# Substitutions in a nanobody against a bacterial iron-molybdenum cofactor biosynthesis domain

The target is a bacterial protein containing a dinitrogenase iron-molybdenum cofactor biosynthesis domain, and the sequence used here may be just one domain of it.

Target sequence: MKIAIPLFKERVSPHFGSSSRLLLVETNGRKISQEAKWEVGAGSPVEMARRLVDLGVEKLICGGIQSYCKEWLIKKGLIVVDNQKGAAEEIIRNLLQSER

The site on the target spans strand residues K2, I3, L24 to E26 and Q34 to E39, helix residues R51, D54 and L55, and loop residues V40, G56 and V57. The binder is a nanobody, whose three recognition loops are CDR1, CDR2 and CDR3.

Starting design: QVQLVESGGGLVQAGGSLRLSCAASGITSSIITMGWYRQAPGKERELVAGILISSGSTYYADSVKGRFTISRDNAKNTVYLQMNSLKPEDTAVYYCAAGRGFLFTKAYWGQGTQVTVSS

A model of the two together, with the target as the first chain:
């Protein structure tokens, strides 16, 4: 599973597209196979959405997101889990424990 | 066939600079990212910097942000890594990668170029 979390510090960014950092995680079952924190250029929600699609992200875990961006990402095949908050690493750890 | 040839490695004093080059041939439209990994002896390979081919968006590891700059020359299919303010902990083999997928999971790799930073 290829997962992206826009960051503010080490937490889920409260606003999609305003973040200049992404936590990128690939999982294989219960294990993280790769992880990176990427510094992306500041941009718009539209630019961030395009980056996620171009990077091959399958699941977005984010805070608030504009409806048109969420709908566009879903149309591109992403699972969007919005309105999340808290430490990004803890969210990933909890996801791996659920094995989903 | 995709082939990647790194150059520009060497020995340098702490605080110095090096510029790595990665000449790519056989690049296809399926390649979406290019970048640099490094591996120090006894350590896991780590992503250093990446660039998204479609937009030119760049990505950096926190450990190199502000010191390293990735760029590319689209006409020559060449990617560069400008490394400034080098530290002994930057000592590693640096690998060029050209990725078809997320985090370079389906990547082509170069053979690597050694960078050694003396204190």
């Amino acid at each position: 599973m290829k997962i992206a979390i826009p960051l503010f510090k080490e937490r889920v960014s409260p606003h999609f597209g305003s973040s200049s950092r992404l936590l990128l995680v690939e999982t294989n079952g219960r294990k993280i196979s790769q992880e990176a924190k990427w510094e992306v250029g500041a941009g718009s929600p539209v630019e961030m959405a395009r980056r996620l699609v171009d990077l091959g992200v399958e699941k977005l875990i984010c805070g608030g997101i504009q409806s048109y961006c969420k709908e566009w990402l879903i149309k591109k095949g992403l699972i969007v889990v919005d309105n999340q908050k808290g430490a990004a690493e803890e969210i990933i750890r909890n996801l791996l424990q659920s094995e989903r | 066939q995709v082939q990647l040839v790194e150059s520009g490695g060497g020995l340098v004093q702490a605080g110095g600079s090096l510029r790595l080059s990665c000449a790519a041939s056989g690049i296809t439209s399926s390649i979406i990212t290019m970048g640099w990994y490094r591996q120090a002896p006894g350590k896991e390979r780590e992503l250093v910097a990446g660039i998204l081919i479609s937009s030119g968006s760049t990505y950096y590891a926190d450990s190199v942000k502000g010191r390293f700059t990735i760029s590319r020359d689209n006409a020559k299919n060449t990617v560069y890594l400008q490394m400034n303010s080098l530290k002994p902990e930057d000592t590693a083999v640096y690998y060029c990668a050209a990725g078809r997928g997320f985090l370079f999971t389906k990547a082509y790799w170069g053979q690597g170029t050694q960078v050694t930073v003396s204190s």

Residues are numbered sequentially along each chain, not by an antibody scheme. Every structure and binding effect described here is a computational prediction rather than a measurement. Each trial modifies the running best, which is initially the starting design.

1. The substitutions are S to G at position 57 in CDR2 and T to S at position 105 in CDR3. The computed result is tighter binding to the target. The starting design cannot be placed reliably on the target, whereas this variant can. Binder G57 lies lightly against target W38, E39 and V40, and S105 makes no lasting contact. Glycine's small size and flexibility may help CDR2 settle beside the target strand, but neither substitution is tested alone. Both are carried forward.

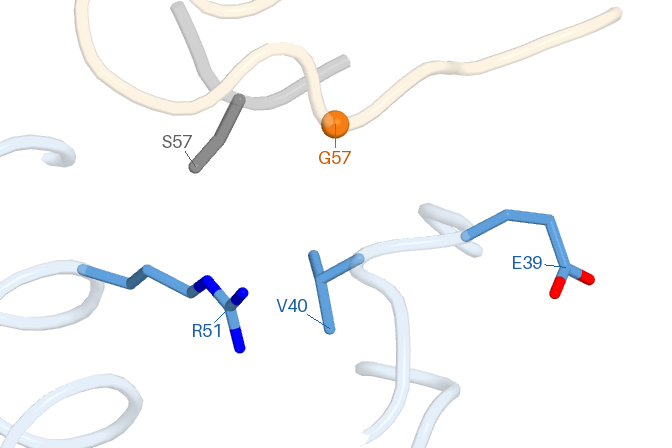
S to G at position 57 near target E39, V40 and R51, with the old side chain in gray, the new in orange and target residues in blue. Dashes in these pictures mark polar contacts in a single prediction; only those that persist from model to model count as bonds in the text.

2. With Y to L at position 59 in CDR2 and L to N at position 103 in CDR3, predicted binding weakens sharply. In the running best, Y59 rests on target A36 and W38, and L103 on target L24 and Q34. The variant has no dependable binding arrangement. Losing an aromatic ring and putting a polar amide against a leucine could each be costly, and their effects cannot be separated. Neither is kept.

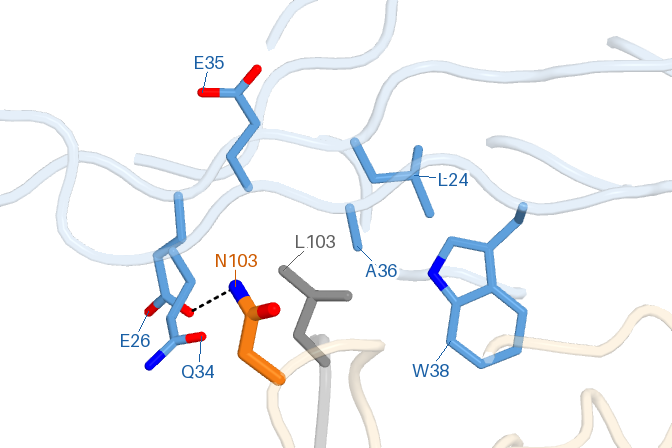
L to N at position 103, with target L24, Q34, A36 and W38.

3. Next come L to F at position 52 in CDR2 and L to I at position 103. Computed against the running best, the outcome is strongly negative for binding. Binder L52 normally sits against target W38 and L55, and L103 against target L24 and Q34, but the variant cannot be positioned with confidence. Both replacements are hydrophobic, so the trouble may be shape: phenylalanine is bulkier, and isoleucine branches closer to the backbone. Either could be responsible, and both are dropped.

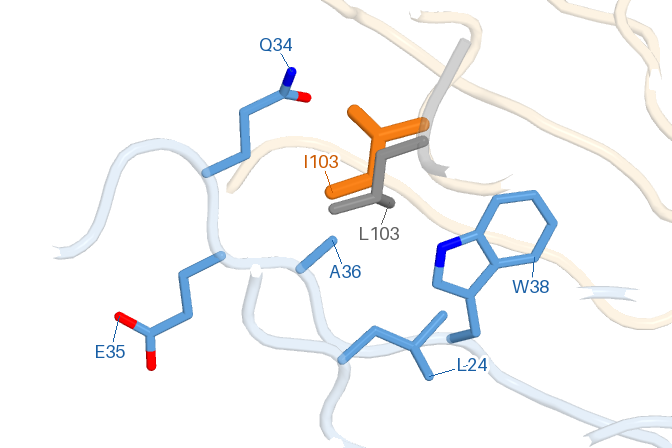
L to I at position 103, with target L24, Q34, A36 and W38.

4. Versus the running best, the variant with I to L at position 51 in CDR2 is predicted to be about an equally good binder. Both side chains only graze target W38. Exchanging similar residues at such a marginal contact plausibly changes little, and I51 stays.

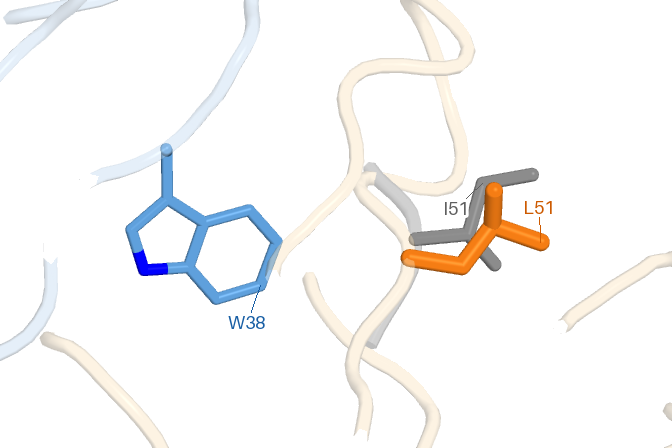
I to L at position 51, with target W38.

5. Introduced into the binder, L to Q at position 52 lowers the predicted affinity. Leucine touches both target W38 and L55, while glutamine keeps only W38. This suggests that a nonpolar side chain is better suited to linking the strand's tryptophan with the helix's leucine. The running best stands.

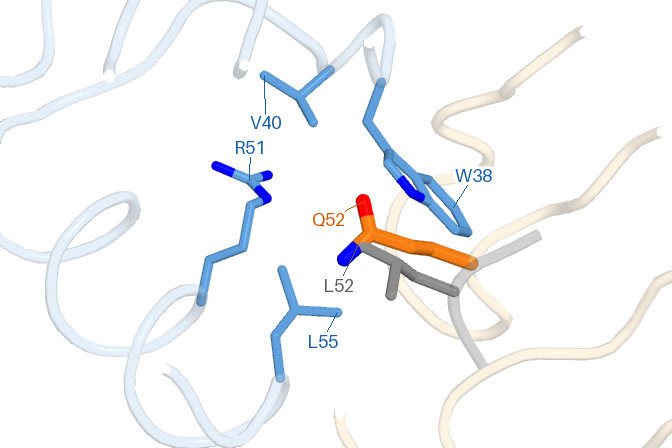
L to Q at position 52, with target W38, V40, R51 and L55.

6. For G to I at position 50 in CDR2, the computation gives much weaker binding. Binder G50 just brushes target W38, and with isoleucine no reliable complex emerges. A light contact need not mean spare room: glycine's lack of a side chain may be what lets the tryptophan approach. G50 is retained.

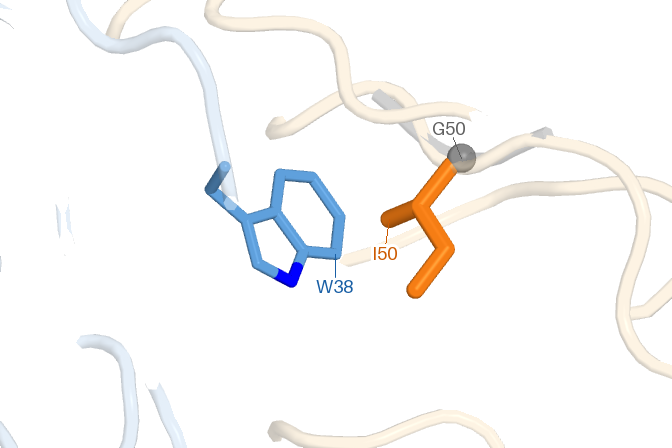
G to I at position 50, overlaid on the earlier design's pose, with target W38.

7. With L to I at position 52 and S to D at position 55, both in CDR2, predicted binding improves. I52 preserves the packing against target W38 and L55. Binder S55 hardly reaches target R51, whereas D55 forms a salt bridge with it, pairing a negative carboxylate with the positive arginine. That bridge is a plausible source of the gain, although the isoleucine may contribute too. Both substitutions enter the running best.

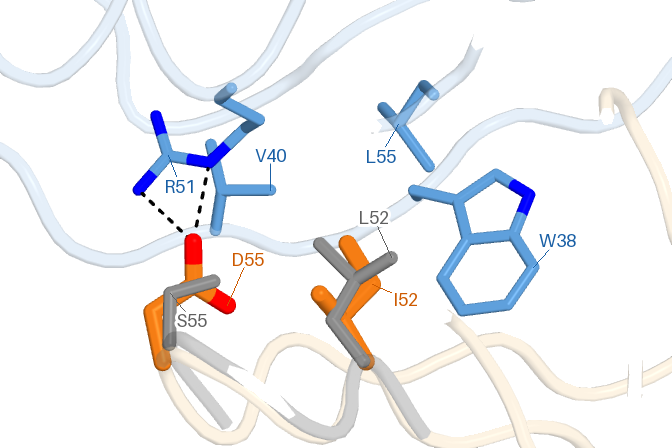
L to I at position 52 and S to D at position 55, with target W38, V40, R51 and L55.

8. The substitution G to W at position 50 is computed to be strongly negative for binding. The faint contact between glycine and target W38 gives way to a complex that cannot be modelled confidently. Tryptophans can stack on one another, but only if there is space, and as with isoleucine, crowding is the likely problem. The variant is set aside.

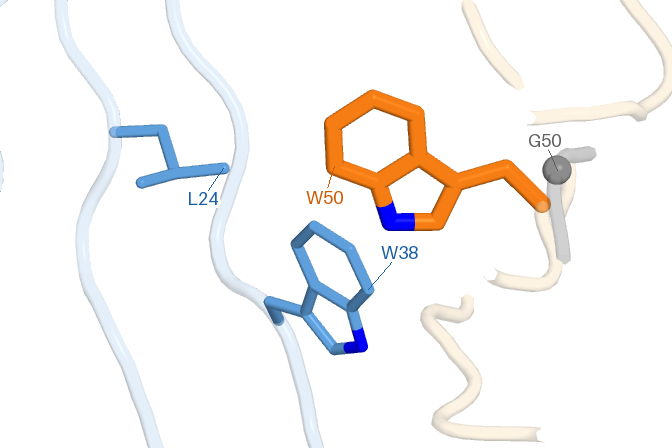
G to W at position 50, with target L24 and W38.

9. The variant with D to Q at position 55 is predicted to be a weaker binder than the running best. Glutamine lies against target R51 and D54 and hydrogen bonds to D54, while binder S105 gains a hydrogen bond to target E26. The salt bridge to R51, however, is gone. The new contacts apparently do not make up for it, which supports a role for the negative charge. D55 stays.

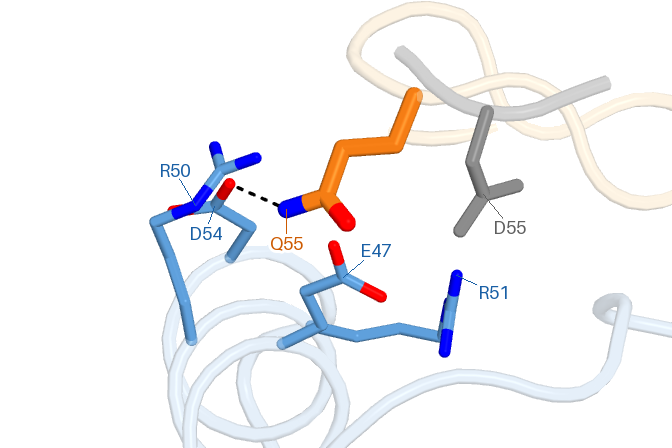
D to Q at position 55, with target E47, R50, R51 and D54.

10. Introduced together, G to L at position 50 and F to L at position 102 in CDR3 severely reduce the predicted affinity. In the running best, G50 skims target W38, and the F102 ring spreads over target K2, L24, V25, E26 and V57. The variant finds no convincing placement. Leucine may cover that patch less well, but the other side chains tried at position 50 are damaging by themselves, so the cost of losing F102 remains unknown. Both are discarded.

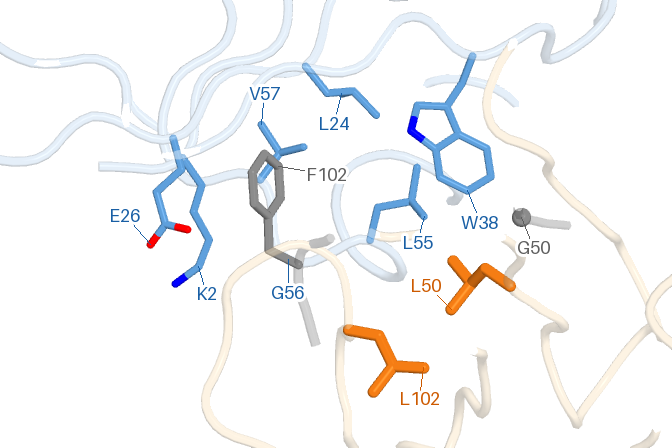
F to L at position 102 and G to L at position 50, with target K2, L24, E26, W38 and V57.

11. For Y to V at position 59, computed binding is weaker. Tyrosine covers target A36 and W38, but valine reaches only W38, and binder F102 also loses its contact with target V57. Valine appears too short to replace the flat ring lying along the strand, so Y59 remains.

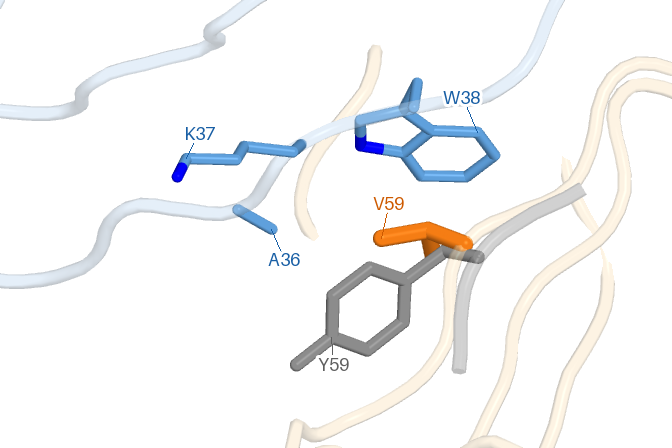
Y to V at position 59, with target A36, K37 and W38.

12. With T to L at position 33 in CDR1, modelled binding strengthens. Threonine makes only glancing contact with target W38 and L55, whereas leucine packs against W38. A longer, fully nonpolar side chain probably covers more of the tryptophan ring. This lone substitution is carried forward.

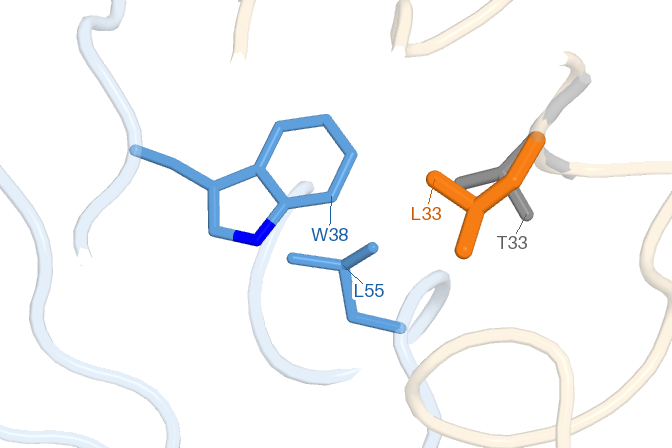
T to L at position 33, with target W38 and L55.

13. Computed against the running best, D to W at position 55 is heavily unfavorable for binding. Aspartate pairs with target R51, while the tryptophan variant has no trustworthy position on the target. Like glutamine, tryptophan removes the charge, and its bulk may explain why the loss is larger. D55 is kept.

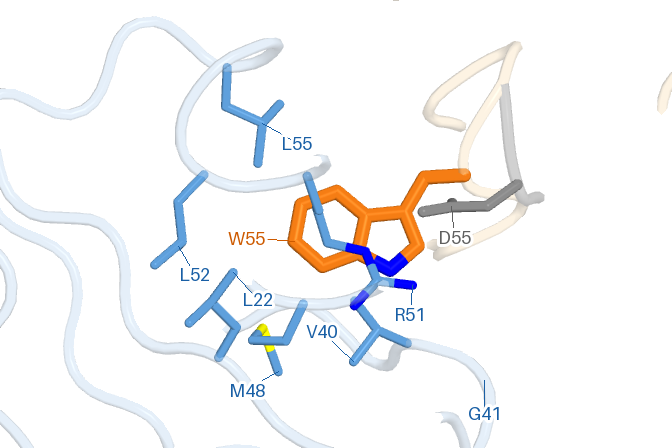
D to W at position 55, overlaid on the earlier design's pose, with target V40, M48, R51, L52 and L55.

14. The variant with Y to R at position 59 is expected to bind far more weakly than the running best. Arginine still lies on target A36 and W38, as tyrosine does, but binder L103 loses a contact with W38. The contacts alone hardly explain so large a drop. A flexible, charged side chain may be a poor match for these nonpolar partners, and it is not adopted.

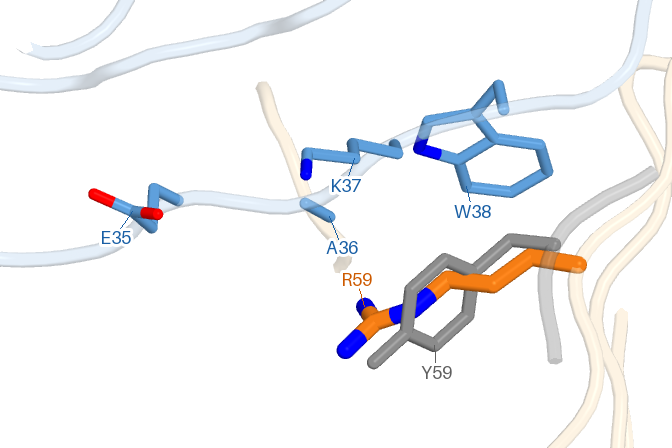
Y to R at position 59, with target E35, A36, K37 and W38.

15. Introduced into CDR2, S to Y at position 54 and G to D at position 57 greatly lower the predicted affinity. Binder S54 only grazes target D54, while Y54 packs against and hydrogen bonds to target R50 and D54. In place of glycine's light contacts, D57 rests on target V40, hydrogen bonds to the backbone of target G41 and forms a salt bridge with target R51. These added contacts do not explain the loss. Strain from replacing glycine, or competition with binder D55 for the arginine, is possible but untested. Neither substitution is kept.

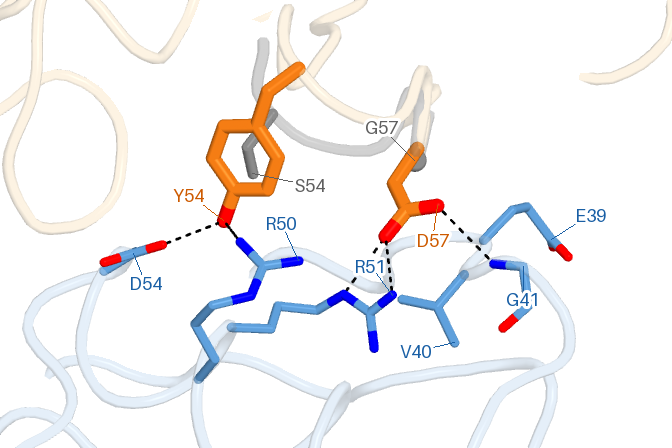
G to D at position 57 and S to Y at position 54, with target V40, G41, R50, R51 and D54.

16. For Y to W at position 59, the calculation yields much weaker binding. Tryptophan keeps tyrosine's contacts with target A36 and W38 and adds K37, but binder I32 comes away from target L55. The larger ring may shift the nanobody on the site. Together with valine and arginine, this suggests that tyrosine's particular size and shape matter, and Y59 stays.

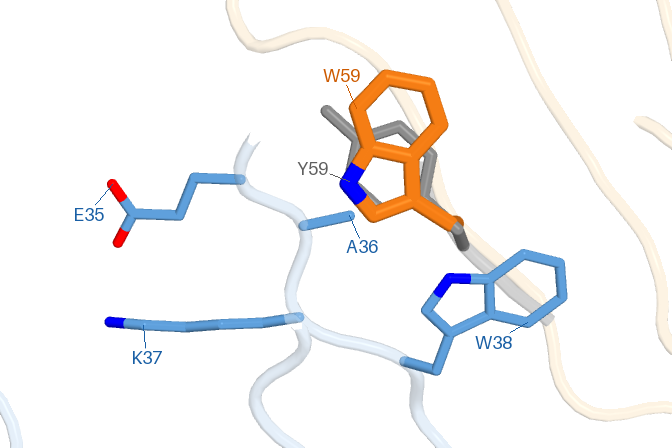
Y to W at position 59, with target E35, A36, K37 and W38.

The overall best is the design from trial 12. It carries T to L at position 33, L to I at position 52, S to D at position 55, S to G at position 57 and T to S at position 105. It is predicted to bind far better than the starting design, with moderate confidence in the modelled interface.

Final design: QVQLVESGGGLVQAGGSLRLSCAASGITSSIILMGWYRQAPGKERELVAGIIISDGGTYYADSVKGRFTISRDNAKNTVYLQMNSLKPEDTAVYYCAAGRGFLFSKAYWGQGTQVTVSS

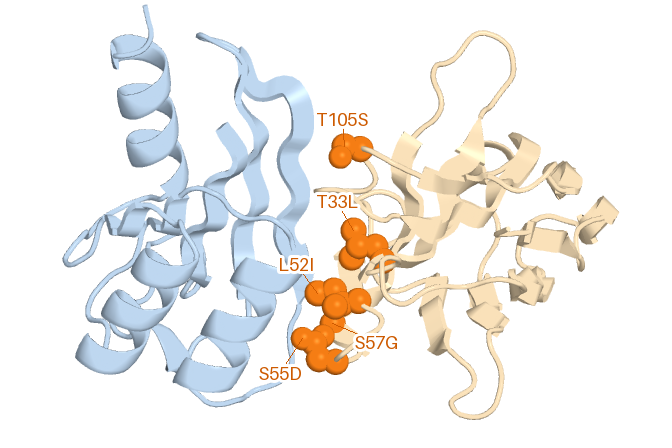
The whole final complex, with the target in pale blue, the binder in pale orange and side chains that differ from the start as orange spheres.

For this target, the predictions favor a close, mostly nonpolar fit around W38, supplied by binder L33, I52, Y59 and L103. Binder I32 and I52 cover target L55, and Y59 extends to target A36. In CDR3, F102 lies over target K2 and L24 to E26, and L103 reaches target L24 and Q34, though neither position is varied alone. The polar anchors are an aspartate at binder position 55, facing target R51, and a backbone hydrogen bond between binder T58 and target E39.

The predictions also favor leucine at binder position 33, a medium-sized aliphatic residue at 52, tyrosine at 59, and glycine at 50 and, less certainly, at 57. They argue against adding bulk at position 50, making 52 polar, removing the charge at 55, or putting a shorter, charged or larger side chain at 59. Extra contacts alone are a poor guide, since several variants gain them while losing predicted affinity.